# Minibinder mutations against a Phenylobacterium DUF86 protein

Target, a DUF86 domain-containing protein from Phenylobacterium sp.: MTERDRSLLEDMRAFARDAVEFLGERDAADLLADKRTQYAVIRAVELVGEAASKVSADTRTSAPDLPWREAIGTRNILIHAYHELDLRLVVATVREHLPPLILRLNALLGDEPT

Starting design, a 78-residue minibinder: SEEEEELEELVEEAKEMIDEAEEELEKGTLTSDQIKNKIFFLKIMYQAIKAISDDKKSVEKILRKLQRIMRKLRKAMQ

Predicted complex (target, then binder):
């Protein structure tokens, strides 16, 4: 794993943590009413996918259990279609899919939880 | 147009998602959780393409392919 790939993986983890933190306990109705938080959450998720798209093929194939296609695809969807999406899908992405991603990134980066 | 280019990019990404899912099904390596995750993100892509295209006939083929792979994935969980 190159130093560049490590930096990108650290970015993915940081942006995923940001999205989870920014969302907090909010549901889709809360996000609809709070555009500042909504934009911050959506942008953080986009940045996860953007960083994922730049990780080398060698690194991605060495960590096949990470949802690379899904992260990259979600970024593409949000850039082009976020106005059309049900915010419940954004909440579900952040709440259900980012915490497992963070755990896998911790393991890949060698930052083991005890 | 920018809207047309944006739709084309989503359609190309959807094709890649479908191809990857079909390859993984052929290998037989997906866990139940991985299948559920793929169905979730394929559903998001389906809804995005449908919404951006305003249900134009030009995307009917890709939308049918998305539904088909989701059905295959659901069957594989059983």
């Amino acid at each position: 794993m190159t130093e560049r790939d490590r930096s990108l993986l650290e970015d993915m983890r940081a942006f995923a943590r940001d999205a989870v933190e920014f969302l907090g306990e909010r549901d889709a109705a809360d996000l609809l009413a709070d555009k500042r938080t909504q934009y911050a959450v959506i942008r953080a998720v986009e940045l996860v996918g953007e960083a994922a798209s730049k990780v080398s093929a060698d690194t991605r194939t060495s960590a096949p259990d990470l949802p690379w296609r899904e992260a990259i695809g979600t970024r593409n969807i949000l850039i082009h279609a976020y106005h059309e999406l049900d915010l419940r899908l954004v909440v579900a992405t952040v709440r259900e899919h980012l915490p497992p991603l963070i755990l896998r990134l911790n393991a890949l980066l060698g930052d083991e939880p005890t | 147009s920018e809207e047309e280019e944006e739709l084309e990019e989503l359609v190309e990404e959807a094709k890649e998602m479908i191809d990857e899912a079909e390859e993984e099904l052929e290998k037989g390596t997906l866990t139940s959780d991985q299948i559920k995750n793929k169905i979730f993100f394929l559903k998001i892509m389906y809804q995005a393409i449908k919404a951006i295209s305003d249900d134009k006939k030009s995307v009917e083929k890709i939308l049918r392919k998305l539904q088909r792979i989701m059905r295959k994935l659901r069957k594989a969980m059983q």

The site was a largely helical surface of the target, with charged R69 and E70, hydrophobic I77, L85 and L89, and the histidines H80 and H97. The binder's first and second helices lay against it. All structures and binding outcomes here came from computation, and none was measured. Each mutant was built on the running best and compared with it.

## 1. K38->L

K38, on the binder's second helix, formed a salt bridge with target E70. With leucine there, predicted affinity fell sharply, and the mutant was dropped. The model could no longer place the binder reliably, suggesting that this charge pair helped anchor it.

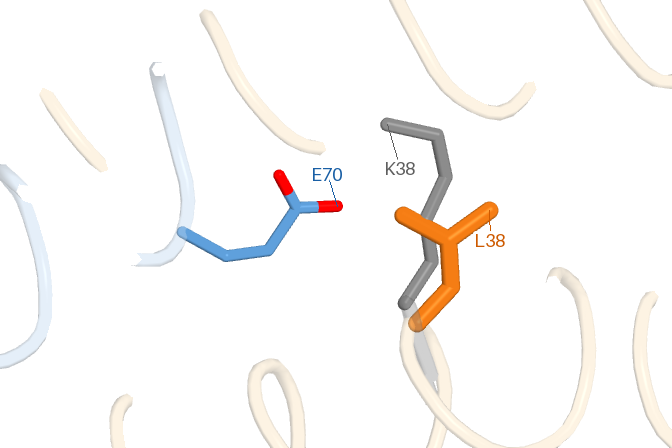
K38->L near target E70, with the old side chain gray, the new one orange and target residues blue. Dashes in these pictures mark polar contacts in a single prediction; only those that persist from model to model count as bonds in the text.

## 2. M17->A

M17, on the binder's first helix, packed against target R69. Alanine was predicted to strengthen binding greatly, and the mutant became the running best. A17 hardly reached R69, but binder F41 gained contact with target G73 and I77, while a few contacts elsewhere disappeared. Removing the long side chain may have let the helices settle more closely onto the target.

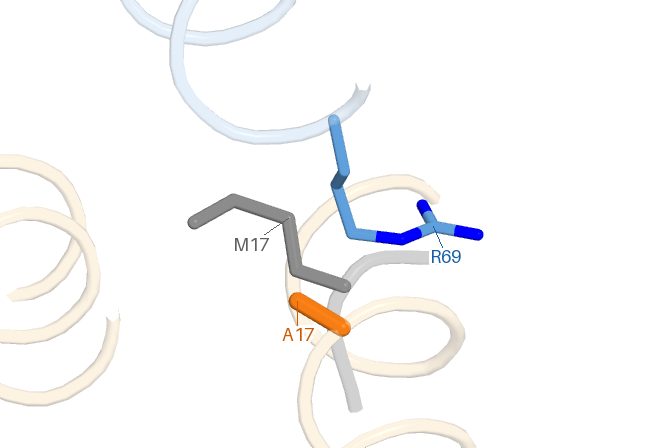
M17->A beside target R69.

## 3. E16->K

Binder E16, in the first helix, made a salt bridge with target R69. Reversing its charge was expected to reduce affinity, so glutamate stayed. K16 made little contact with R69, and the likely cost was trading an attractive pair for neighbouring positive charges.

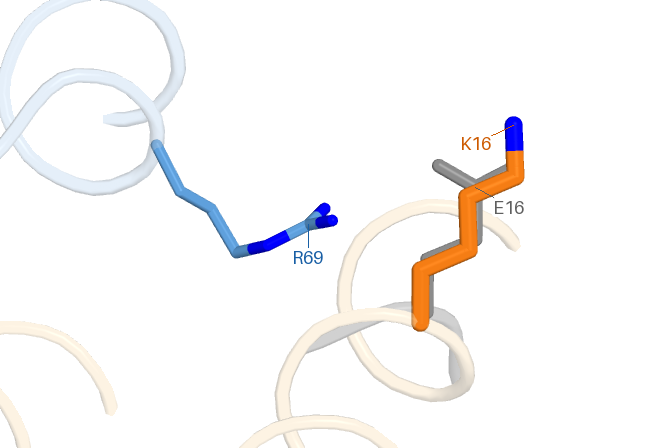
E16->K beside target R69.

## 4. L10->V, E16->I

In the binder's first helix, L10 rested on target I77 and H80, and E16 paired with R69. Predicted affinity dropped steeply, and neither mutation was kept. The shorter V10 had no stable target contact, and I16 only grazed R69. Lost packing and the lost salt bridge could both have contributed.

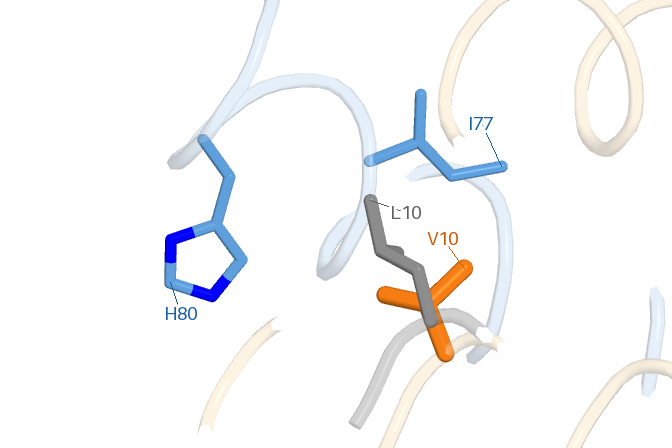
L10->V near target I77 and H80.

## 5. F40->H

F40, on the binder's second helix, lay against target L89, A92, T93 and H97. Histidine was expected to enhance affinity and was carried forward. H40 retained that packing and added hydrogen bonds to T93 and to the backbone of L89 and T93. This patch apparently suited a side chain able to hydrogen-bond.

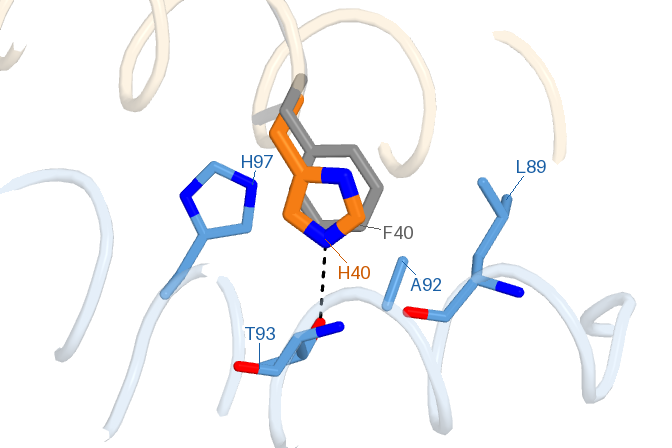
F40->H among target L89, A92, T93 and H97.

## 6. D33->F, N37->F

In the binder's second helix, D33 barely reached target R104, while N37 touched P67 and hydrogen-bonded to H97. Predicted affinity rose, making this mutant the running best. F33 packed against target P67, P100, L101 and R104, and F37 against P67, E70 and H97. Binder Q34 also gained a hydrogen bond to the backbone of target P64. Covering the prolines and leucine with aromatic rings probably outweighed the lost H97 hydrogen bond, though neither mutation was tested alone.

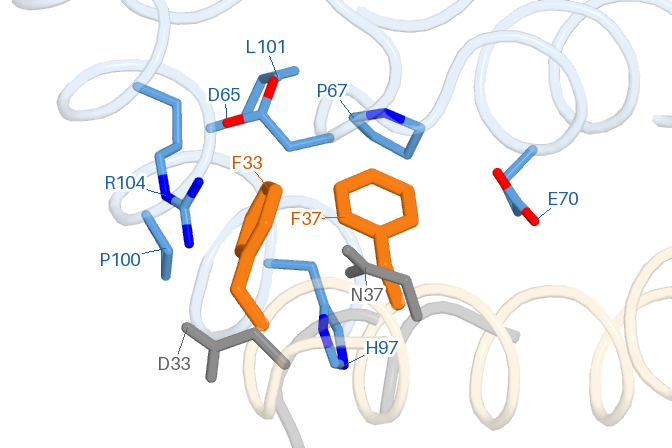
D33->F and N37->F near target P67, E70, H97, P100, L101 and R104.

## 7. I44->M

Binder I44, in the second helix, sat against target I77 and L89. Methionine left predicted affinity about level and was not adopted. M44 kept both contacts and also reached L85, but apparently offered this hydrophobic patch no net advantage.

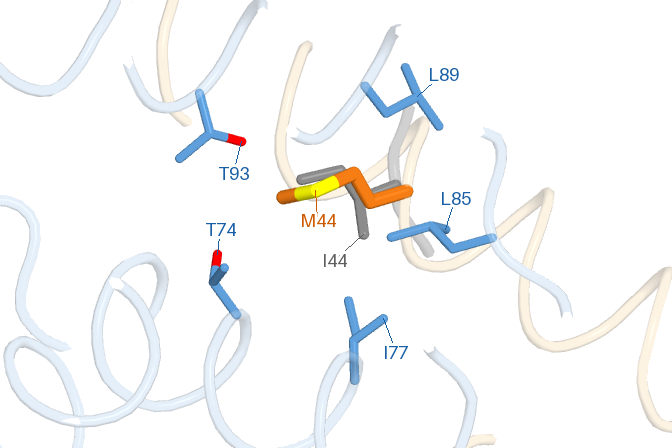
I44->M near target I77, L85 and L89.

## 8. E13->L, E20->W, Q34->G, I44->V

Binder E13 skirted target R69, G73 and N76, and E20 formed a salt bridge with R69 while lying near the like-charged E70. Binder Q34 contacted target P64 and D65, and I44 touched I77 and L89. The combination was predicted to weaken binding and was discarded.

L13 packed against G73, W20 lay on R69, and V44 kept isoleucine's partners, but G34 lost its contacts. The salt bridges from both E20 and the unmutated E16 to R69 disappeared, a plausible cause that could not be separated from the other changes.

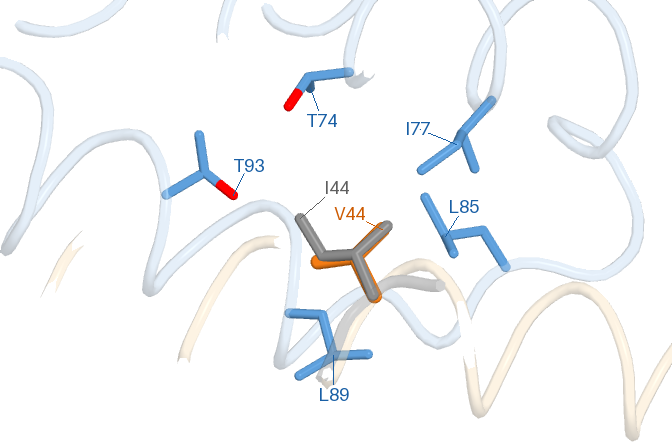
I44->V near target I77, L85 and L89.

## 9. A17->K

Binder A17 had only marginal contact with target R69. Predicted affinity fell with lysine, so alanine remained. K17 gained no real contact, and binder E16 lost its salt bridge to R69. Like methionine, lysine may have been too long here, and it also brought a positive charge near the arginine.

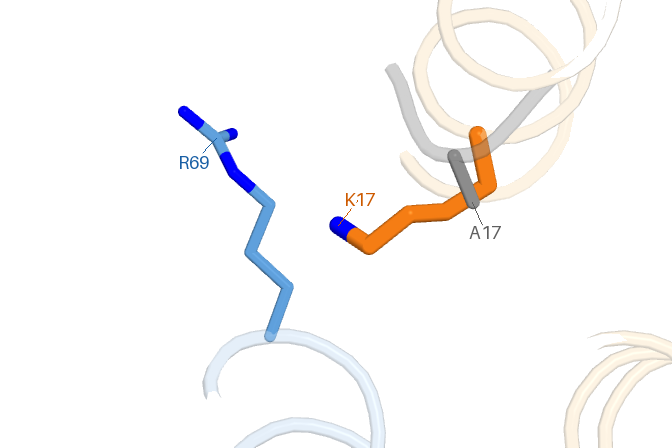
A17->K beside target R69.

## 10. I52->K

I52, on the binder's second helix, touched target A81. Lysine made little difference to predicted affinity and was not retained. K52 still met A81 and added a hydrogen bond to the backbone of H80, perhaps too exposed to water to be worth much.

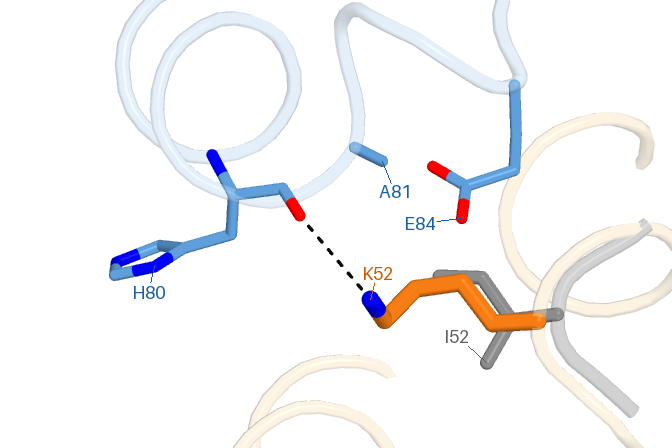
I52->K near target H80, A81 and E84.

## 11. A51->G

A51, also on the binder's second helix, only brushed target E84. Predicted affinity held roughly steady, and the running best stood. G51 was similarly peripheral, suggesting that alanine's methyl group contributed little.

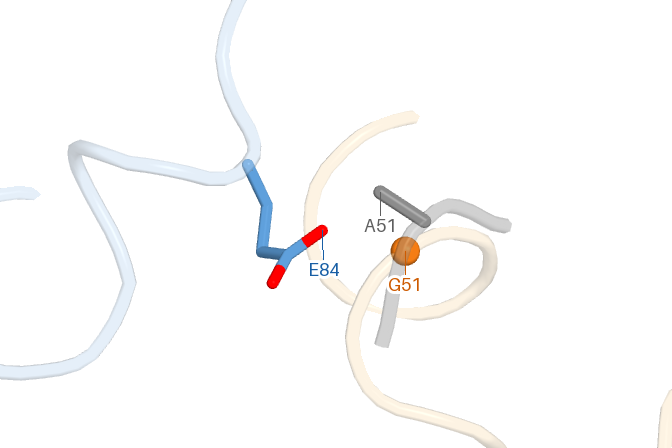
A51->G beside target E84.

## 12. H40->N

Binder H40 hydrogen-bonded to target L89 and T93 and packed against them, A92 and H97. Asparagine was expected to bind about equally well, and histidine was kept. N40 preserved a hydrogen bond to T93 and contact with H97 but lost the rest. Since both polar residues matched or beat phenylalanine, bonding to T93 probably mattered more than having a ring.

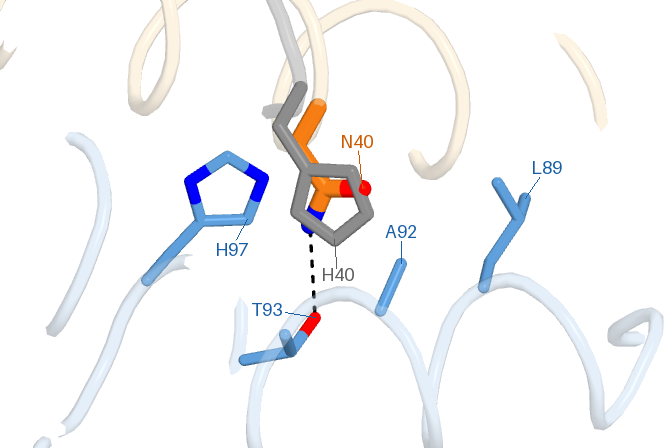
H40->N among target L89, A92, T93 and H97.

## 13. K43->W

K43, in the binder's second helix, scarcely touched target L89. Tryptophan brought no appreciable change in predicted affinity and was set aside. W43 reached L89 no better, so its large ring seemingly found nothing to cover. Binder H40 lost its L89 contacts without evident cost.

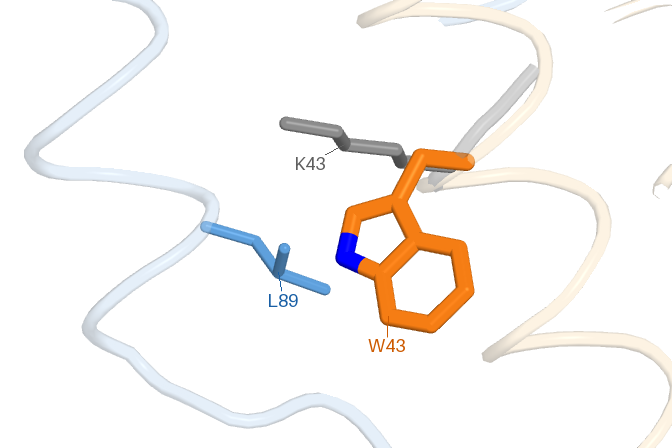
K43->W beside target L89.

## 14. E6->I, L10->F, K50->Y, I52->L

On the binder's first helix, E6 touched target H80 and L10 touched I77. On the second, K50 had no lasting target contact and I52 met A81. Together the mutations were predicted to strengthen binding, and all were carried forward.

I6 packed against H80, and F10 spanned N76 and I77. Y50 made no stable contact, and L52 only grazed A81. Better hydrophobic coverage by the first helix was a plausible explanation, but no mutation was isolated.

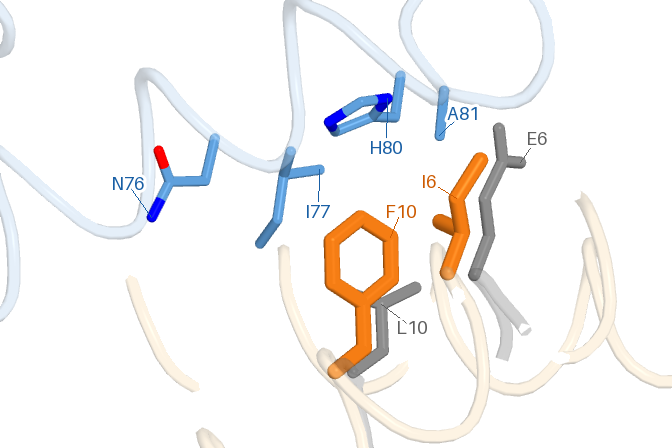
E6->I and L10->F near target N76, I77, H80 and A81.

## 15. I6->A, E16->Q, E20->F, A48->N

Binder I6 rested on target H80, E16 and E20 both formed salt bridges with R69, and A48 lay just short of I77 and L85. This set was expected to reduce affinity and was not kept. A6 lost H80, Q16 hardly met R69, F20 packed against R69, and N48 reached I77. Neutralizing both partners of the arginine probably hurt, although the other mutations may have shared the cost.

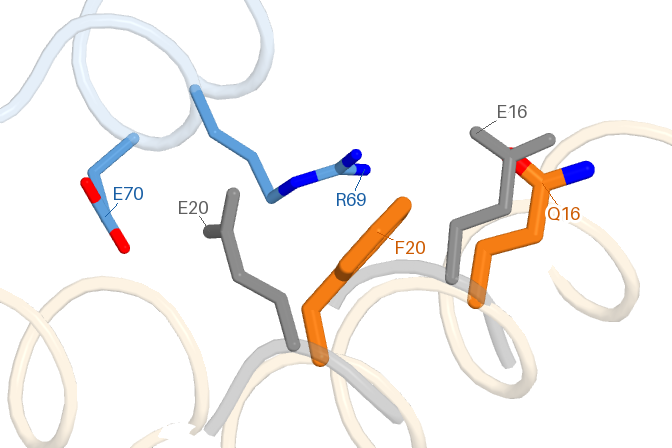
E16->Q and E20->F near target R69 and E70.

## 16. I44->M

In the running best, binder I44 now contacted target I77, L85 and L89. Predicted affinity was essentially unchanged by methionine, so isoleucine stayed. M44 exchanged I77 for T74 while keeping both leucines, again suggesting that either hydrophobic shape fitted.

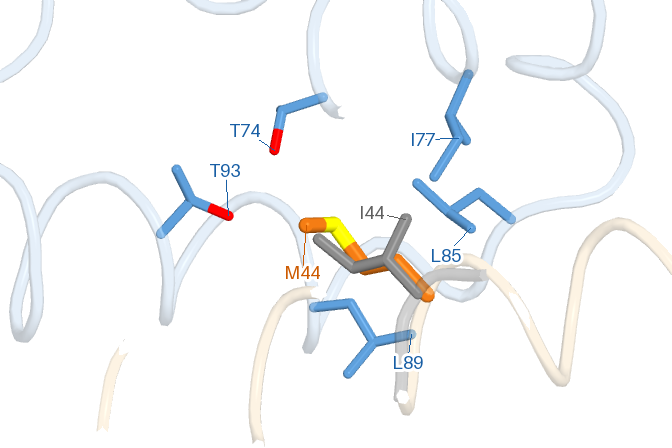
I44->M among target T74, I77, L85 and L89.

## Final design

The overall best was mutant 14: SEEEEILEEFVEEAKEAIDEAEEELEKGTLTSFQIKFKIHFLKIMYQAIYALSDDKKSVEKILRKLQRIMRKLRKAMQ

It carried E6->I, L10->F, M17->A, D33->F, N37->F, F40->H, K50->Y and I52->L. Its interface was modelled with confidence, and its predicted affinity was far above that of the starting design.

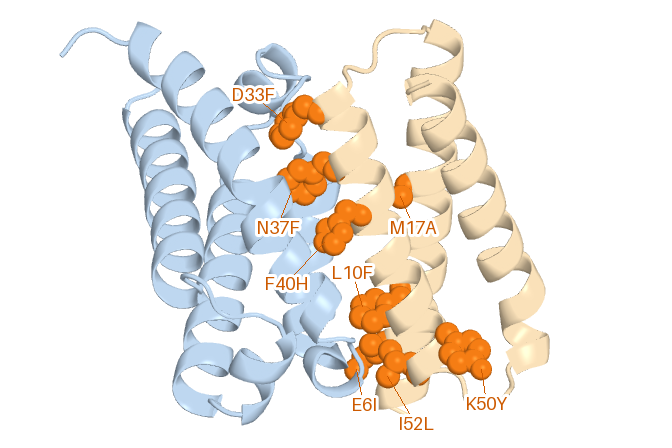
The final complex, with the target pale blue, the binder pale orange and side chains differing from the start as orange spheres.

## What the target wanted from a binder

The predictions favored complementary charges at target R69 and E70: glutamate at binder position 16 and lysine at 38. Glutamate at 20 also paired with R69, though it was never mutated alone. Nearby, they favored a small residue at binder position 17, and at 40 a polar side chain, histidine or asparagine, that could hydrogen-bond to target T93.

Hydrophobic packing carried much of the remaining modelled interface. Binder F33 and F37, favored as a pair, covered the surface around target P67, H97 and L101. Binder I6 and F10, favored within a larger set, covered target H80, N76 and I77. Binder F41 and M45 packed near target G73 and I77 but were never varied, and position 44 accepted isoleucine or methionine. The single substitutions at 43, 51 and 52 mattered little.

The predictions argued against removing the salt bridges, placing lysine or a long side chain at 17, putting a positive charge at 16 and, less certainly, shortening the side chain at 10.